# Mutating a nanobody against a Lichenihabitans DUF167 protein

The target, a DUF167 family protein from Lichenihabitans: MVLKADRQIFAPAFSSDGDGVRLSVRVTPRAGRTGIDGLVVDADGRASVQVRLVAAPVEGAANASLIAALAAALNLRKRDITIRSGATSRQKILHLAGDAPAIVERLELLLNPTGP

The starting nanobody (numbered sequentially, like the target): QVQLQESGGGLVQPGGSLRLSCIASGRTSDLSTMGWFRQVPGKERTFVSGIQGSHKIAYYVNSVKGRFTISRDRAKNTVYLQMNSLKPEDTAVYYCAARDTETNSDYWGQGTQVTVSS

In silico complex, binder last:
């Protein structure tokens, strides 16, 4: 057995954090179309929302495109979406400011589109 | 303190099915996610499936999607892994695991052997 003392297992793609929602995102730039493709999971069970972006992998352009795509999909303002970490990485942690229960519900519908 | 106890492992032929169970005891109300990892001798333990307690979202590694189903019975504090269409590559020790967000702690069971062999 290999010990992974510093690795957190089962990190969820999103969770409430008081004044909003913490969201983990994996970005795929230079895609044929922009879209939110569901969840990807790593070897430690850490989940992220996969987002495909047409934008080139230039820091500002990809980040602006990501924020715009999420704002549209979740009915949020761009100002309510902040990149907390990973600004230059495909793996990013975002904060979505607002009513956390409502944001979580929208995320669940977006990721499991089986509703009415 | 959380204790996890697995059961349901065994020997099956390729294409067969097994159902693993994991009973959680102790302070289980603080668990954010429960699920399964597996380990082949000489390799690192890797994620198989998890189920998020507060949002009913199941996660799977790609190699088991469509074949494995995770479920939770909250009344029995039990998580199940239904494993269908088993392949020799699924042979491993399967560990139940849980994450406690209150203490940032991970909990592990002792493991149950699953062997898929003709």

All structures and binding outcomes here are computational predictions, and none has been measured.

## Gln52Tyr

Would Gln52Tyr in the nanobody's CDR2 tighten or loosen its predicted grip?

Result: Neither, likely. Glutamine only grazes the target's Pro12 and Phe14, while tyrosine rests against Phe10 and Pro12 and hydrogen-bonds to the Gly45 backbone. The extra contacts bring no clear benefit, so the starting sequence remains the working design.

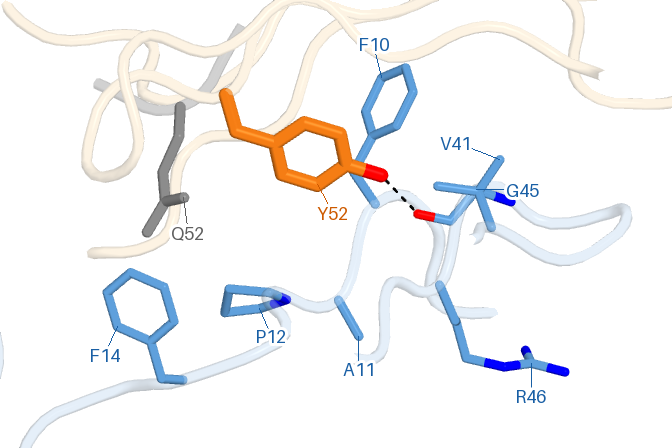
Gln52Tyr near target Phe10, Pro12, Phe14 and Gly45, with the old side chain gray, the new one orange and target residues blue. These views use one predicted model apiece and draw its polar contacts as dashes; the text follows the consensus of the predictions, so the two can differ.

## Ala98Gly

What happens to binding if Ala98Gly is introduced in CDR3?

Result: Predicted binding stays put. Both residues just brush target Ile9 and Phe10, so the methyl group seems to contribute little. Ala98 stays.

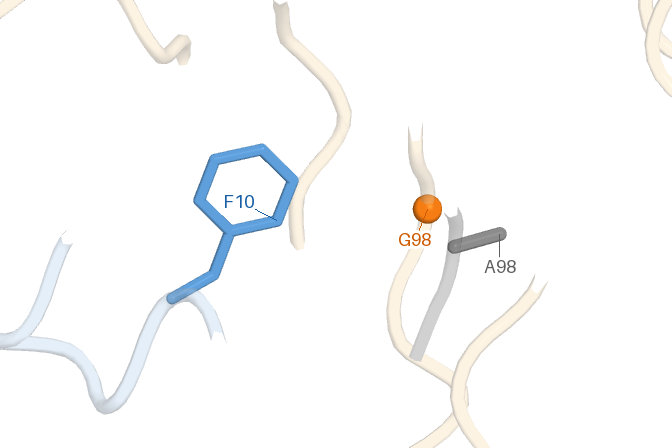
Ala98Gly beside target Phe10.

## Ala58Leu

Briefly, what does Ala58Leu in CDR2 do to predicted binding?

Result: It improves it. Alanine has no consistent contact, and leucine only skims target Leu39, so the benefit is probably indirect. The binder's Gln52 now lies against target Phe14 and hydrogen-bonds to its backbone, while Tyr59 takes up contact with target Phe10 as Phe37 and Ala97 lose it. Leu58 joins the working design.

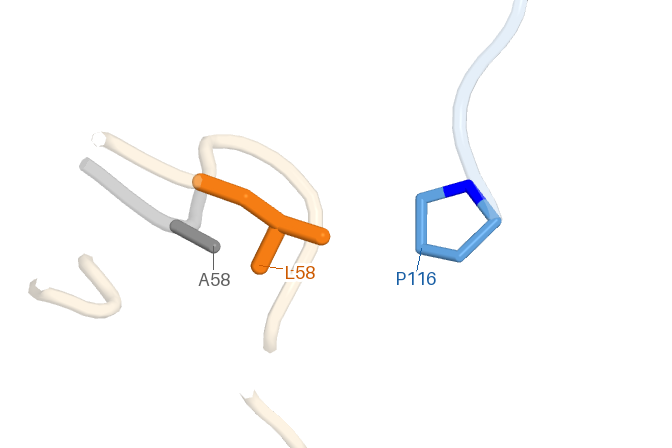
Ala58Leu with target Pro116.

## Gln52Val

Is the Gln52Val variant likely to gain or lose affinity?

Result: It is predicted to lose affinity. In the working design, Gln52 sits against target Pro12 and Phe14 and bonds to the Phe14 backbone. Valine, shorter and nonpolar, keeps only a faint touch on Pro12. Since tyrosine was tolerated earlier, the position may need reach and a hydrogen-bonding group. Gln52 stays.

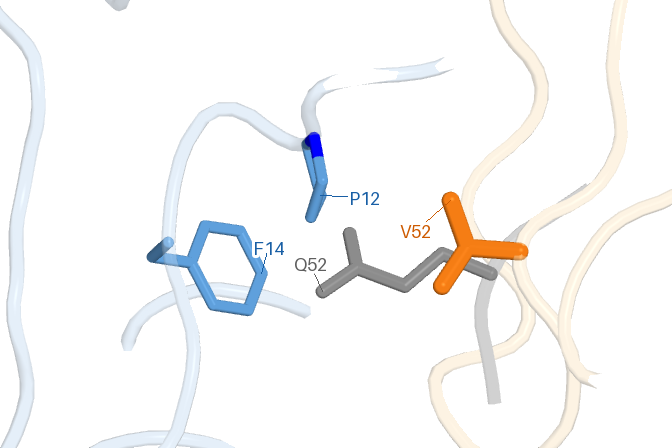
Gln52Val beside target Pro12 and Phe14.

## Leu58Tyr

What's the verdict on Leu58Tyr?

Result: Neutral, with predicted binding about the same. Tyrosine skims target Leu39 just as leucine does, suggesting there is room for either large side chain but no snug pocket. Leu58 stays.

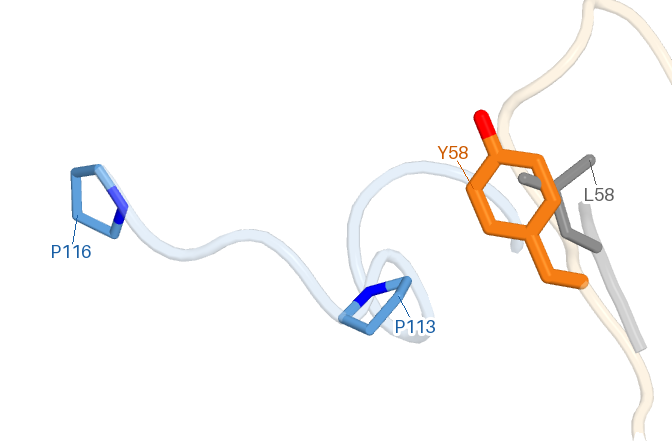
Leu58Tyr with target Pro113 and Pro116.

## Leu58Pro

Does Leu58Pro compromise binding?

Result: Yes, the model predicts weaker binding. The light contact with target Leu39 disappears, and the binder's Gln52 lets go of Pro12 and Phe14. New hydrogen bonds to target Glu105 and Glu108 do not compensate. Proline restricts the backbone and lacks an amide hydrogen, which may distort this stretch of CDR2. Leu58 stays.

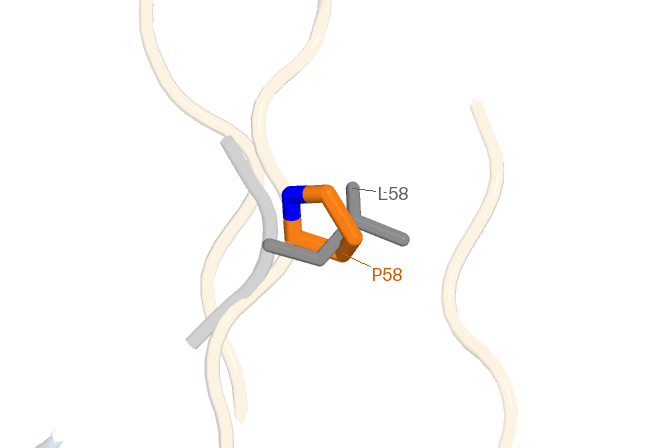
Leu58Pro, with the old binder overlaid on the new pose and no target residue near enough to draw.

## Ile51Phe

Would Ile51Phe in CDR2 tighten or loosen the grip?

Result: Probably neither, by prediction. Both side chains make only glancing contact with target Phe10. The binder's Gln52 loses target Phe14 while His55 gains Phe14 and Val104, possibly an even trade. Ile51 stays.

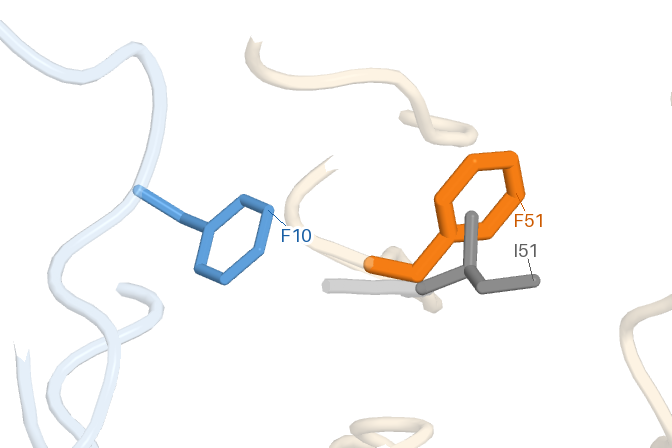
Ile51Phe beside target Phe10.

## Tyr59Phe

What happens to binding with Tyr59Phe in CDR2?

Result: Predicted binding decreases sharply. Tyrosine nestles among target Phe10, Pro12, Leu39, Val41 and Ala47 and hydrogen-bonds to the Ala13 backbone. Phenylalanine retains only Val41, and the nanobody settles into a different position. The two differ by just a hydroxyl, which suggests that its bond holds the ring in this hydrophobic patch. Tyr59 stays.

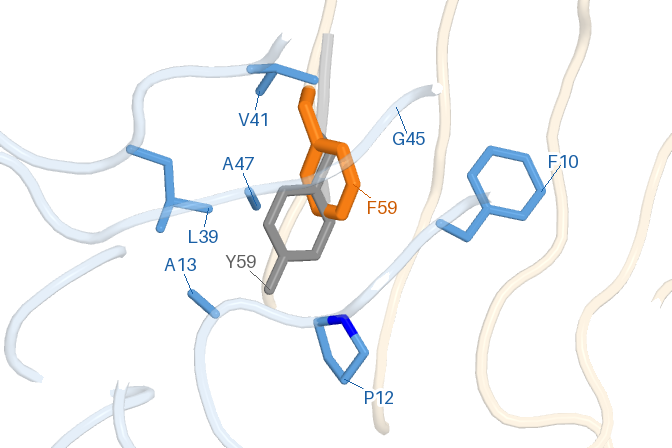
Tyr59Phe among target Phe10, Pro12, Ala13, Leu39, Val41 and Ala47.

## Tyr59Arg

In short, how does Tyr59Arg affect predicted binding?

Result: It impairs it badly. Arginine hydrogen-bonds to the backbones of target Phe10, Ala11 and Gly45 and still meets Val41 and Ala47, but gives up Pro12, Leu39 and the Ala13 bond. The binder's Gln52 also loses its hold. The site seems to need ring and hydroxyl together, and Tyr59 stays.

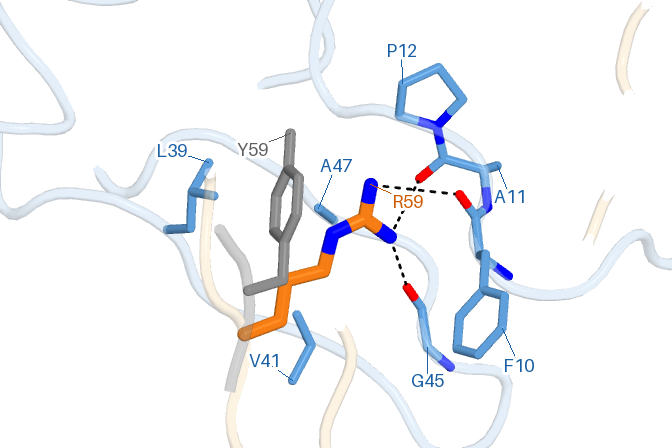
Tyr59Arg among target Phe10, Ala11, Val41, Gly45 and Ala47.

## Met34Phe

Is Met34Phe in CDR1 likely to gain or lose affinity?

Result: Likely neither; predicted affinity holds. Methionine grazes target Phe10, and phenylalanine grazes Ile9 as well. This position usually faces the nanobody's core, which may explain the indifference. Met34 stays.

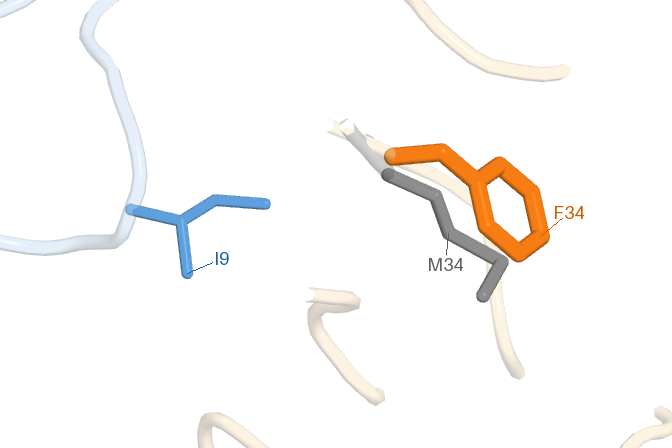
Met34Phe near target Ile9.

## Lys56Pro

What's the verdict on Lys56Pro in CDR2?

Result: Favourable, as predicted binding improves. Both residues hydrogen-bond to target Asn112 through their own backbone, so the lysine side chain appears dispensable. The neighbouring His55 now leans on Asn112 and bonds to its backbone, and the binder's Phe37 regains target Phe10. Proline may stiffen the loop in a shape that suits the end of the target's helix. Pro56 joins the working design.

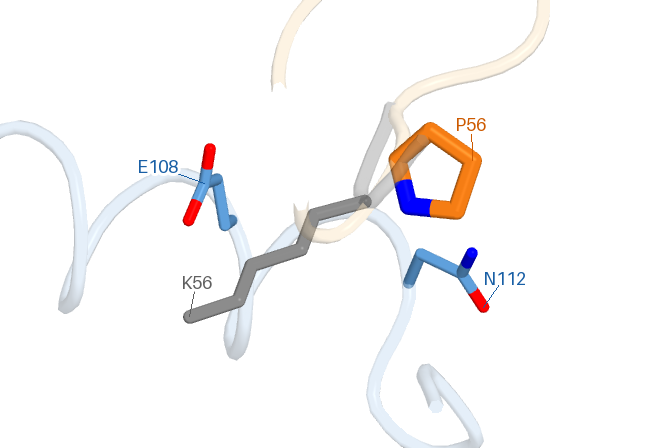
Lys56Pro beside target Glu108 and Asn112.

## Gly53Asn

Does Gly53Asn in CDR2 compromise binding?

Result: Yes, binding is predicted to weaken. Glycine lightly touches target Glu108, asparagine finds no lasting partner, and the binder's His55 loses both interactions with target Asn112. The loop may depend on glycine's small size or backbone freedom. Gly53 stays.

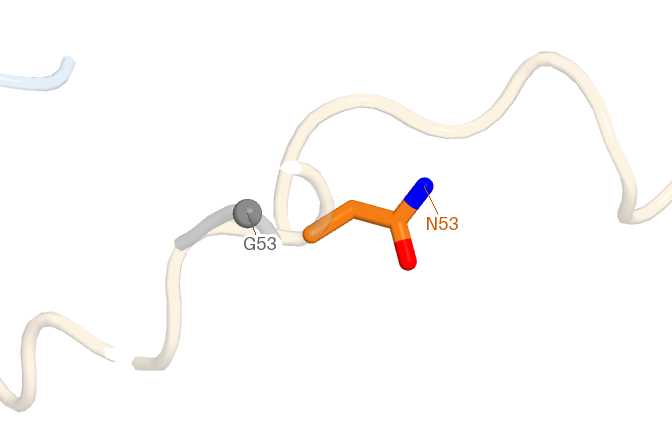
Gly53Asn, with the old binder overlaid on the new pose and no target residue within drawing range.

## Gly50Ile

Would Gly50Ile in CDR2 tighten or loosen the grip?

Result: Loosen it greatly, the model predicts. Isoleucine presses against target Phe10, which glycine only brushes. The binder's Phe47, however, loses both Phe10 and its backbone hydrogen bond with target Ala43, and Gln52 loses Pro12. Glycine probably leaves the space that Phe10 needs to sit properly. Gly50 stays.

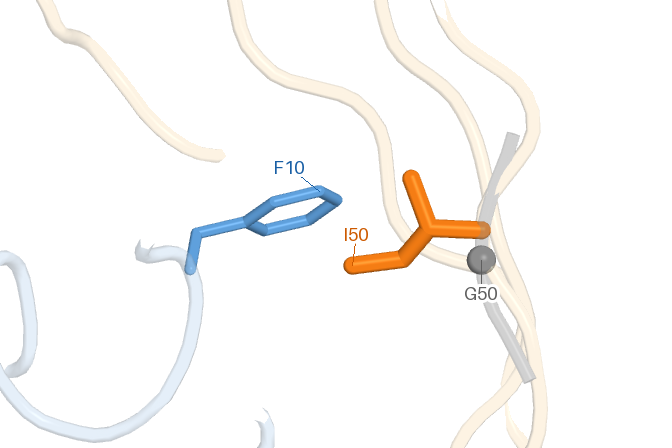
Gly50Ile beside target Phe10.

## Asp106Asn

What happens to binding if CDR3 receives Asp106Asn?

Result: Predicted binding increases. Aspartate lies against target Gln8 and bonds to the Ile9 backbone; asparagine bonds to the Gln8 backbone and lies against Ile9. In the binder's framework, Phe37 gains target Gln8 and Asp44, and Glu44 hydrogen-bonds to Gln8, though Trp108 loses Ile9. A neutral amide, able to donate and accept hydrogen bonds, may suit this target loop better. Asn106 joins the working design.

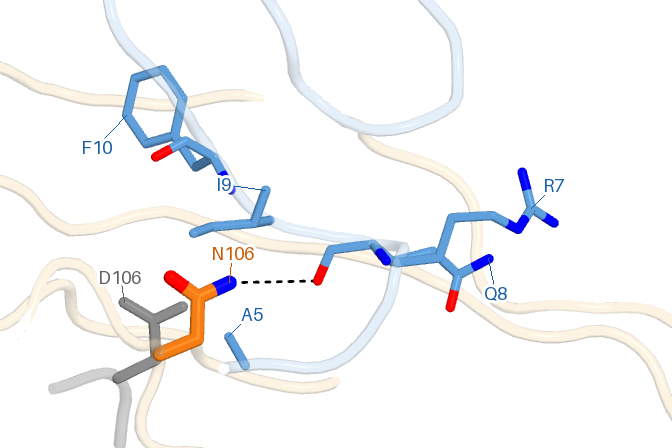
Asp106Asn beside target Arg7, Gln8, Ile9 and Phe10.

## Arg99His

Briefly, what does Arg99His in CDR3 do to predicted binding?

Result: It impairs it. Arginine rests on target Ala11, whereas the shorter histidine meets Gln8. The nanobody repositions, with Thr33 losing target Pro12 and Phe37 losing target Gln8 and Asp44. Arginine's reach may help keep the target loop in register. Arg99 stays.

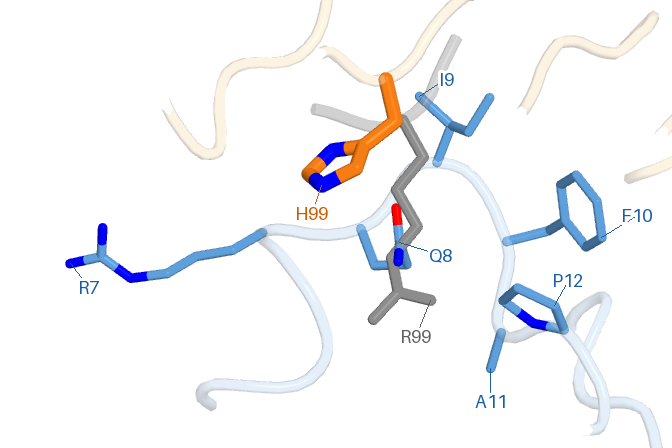
Arg99His along the target loop from Arg7 to Pro12.

## Ile57Leu

Is Ile57Leu in CDR2 likely to gain or lose affinity?

Result: It is predicted to lose a great deal. Leucine keeps isoleucine's contacts with target Phe14 and Glu108 and adds Leu39 and Leu111. Farther off, the binder's Phe37 loses target Asp44 and Thr46 loses Ala43. Isoleucine's branching near the backbone may matter, but the contacts do not explain so large a drop. Ile57 stays.

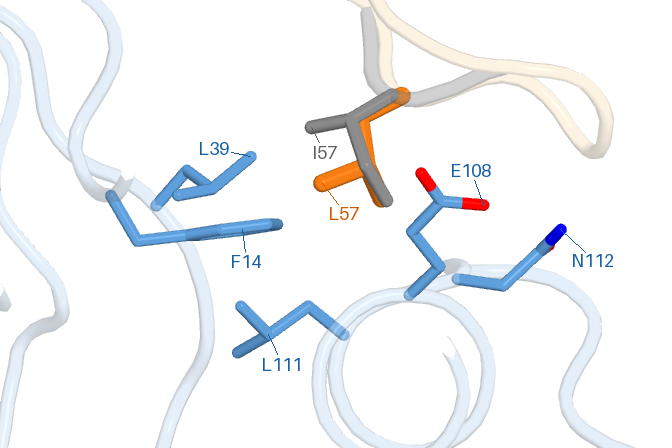
Ile57Leu among target Phe14, Leu39, Glu108 and Leu111.

## Thr33Ala

What's the verdict on Thr33Ala in CDR1?

Result: Neutral, with predicted binding essentially unchanged. Threonine contacts target Phe10 and Pro12, while alanine keeps only Phe10, so this Pro12 contact seems expendable. Thr33 stays.

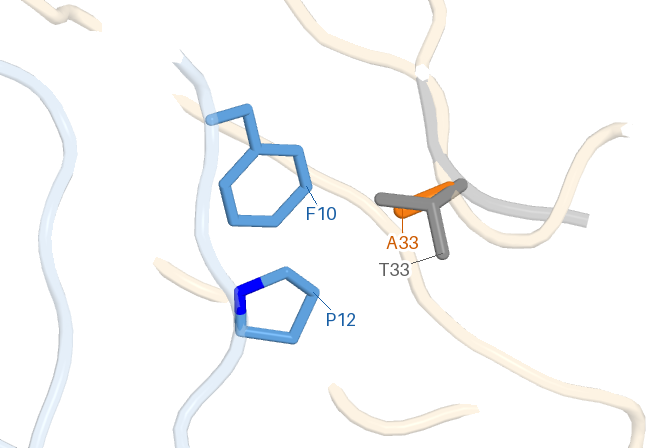
Thr33Ala beside target Phe10 and Pro12.

## What this target wants from a binder

The best design carries Lys56Pro/Ala58Leu/Asp106Asn. It is predicted to bind far better than the starting nanobody, with a confidently modelled interface.

Its sequence: QVQLQESGGGLVQPGGSLRLSCIASGRTSDLSTMGWFRQVPGKERTFVSGIQGSHPILYYVNSVKGRFTISRDRAKNTVYLQMNSLKPEDTAVYYCAARDTETNSNYWGQGTQVTVSS

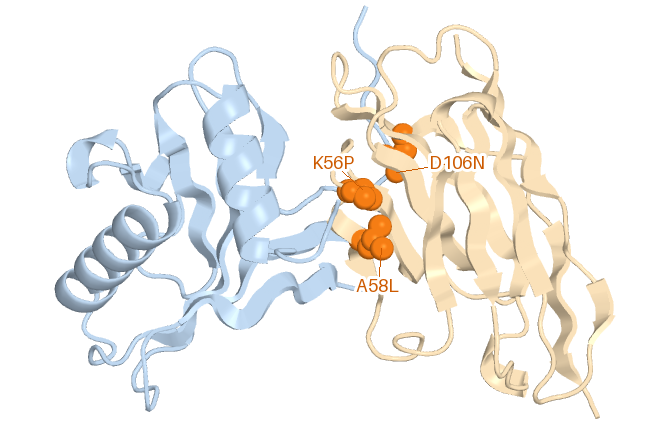
The final complex, with the target pale blue, the binder pale orange and the mutated side chains as orange spheres.

The predictions favor a binder that cradles the target's Gln8 to Phe14 stretch, surrounding Phe10 with aromatic residues. Binder Phe37, Phe47 and Tyr59 do this, with Gly50 apparently leaving room. Position 59 favors tyrosine, whose ring covers a hydrophobic patch while its hydroxyl appears to anchor it to the target backbone.

Along the same stretch, the models favor a long hydrogen-bonding side chain at binder position 52, arginine at 99 and a neutral amide at 106. Toward the target's Glu108 and Asn112, they favor a CDR2 with Gly53, Pro56 and Ile57 around His55, followed by leucine or tyrosine at 58. Positions 33, 34, 51 and 98 each tolerate the one substitution tried.

The largest predicted losses come from adding bulk at 50, replacing Tyr59 or swapping Ile57 for leucine. Valine at 52, asparagine at 53, proline at 58 and histidine at 99 are also disfavored. Extra contacts at the mutated residue are a poor guide here, since each predicted gain comes with new contacts made by other binder residues.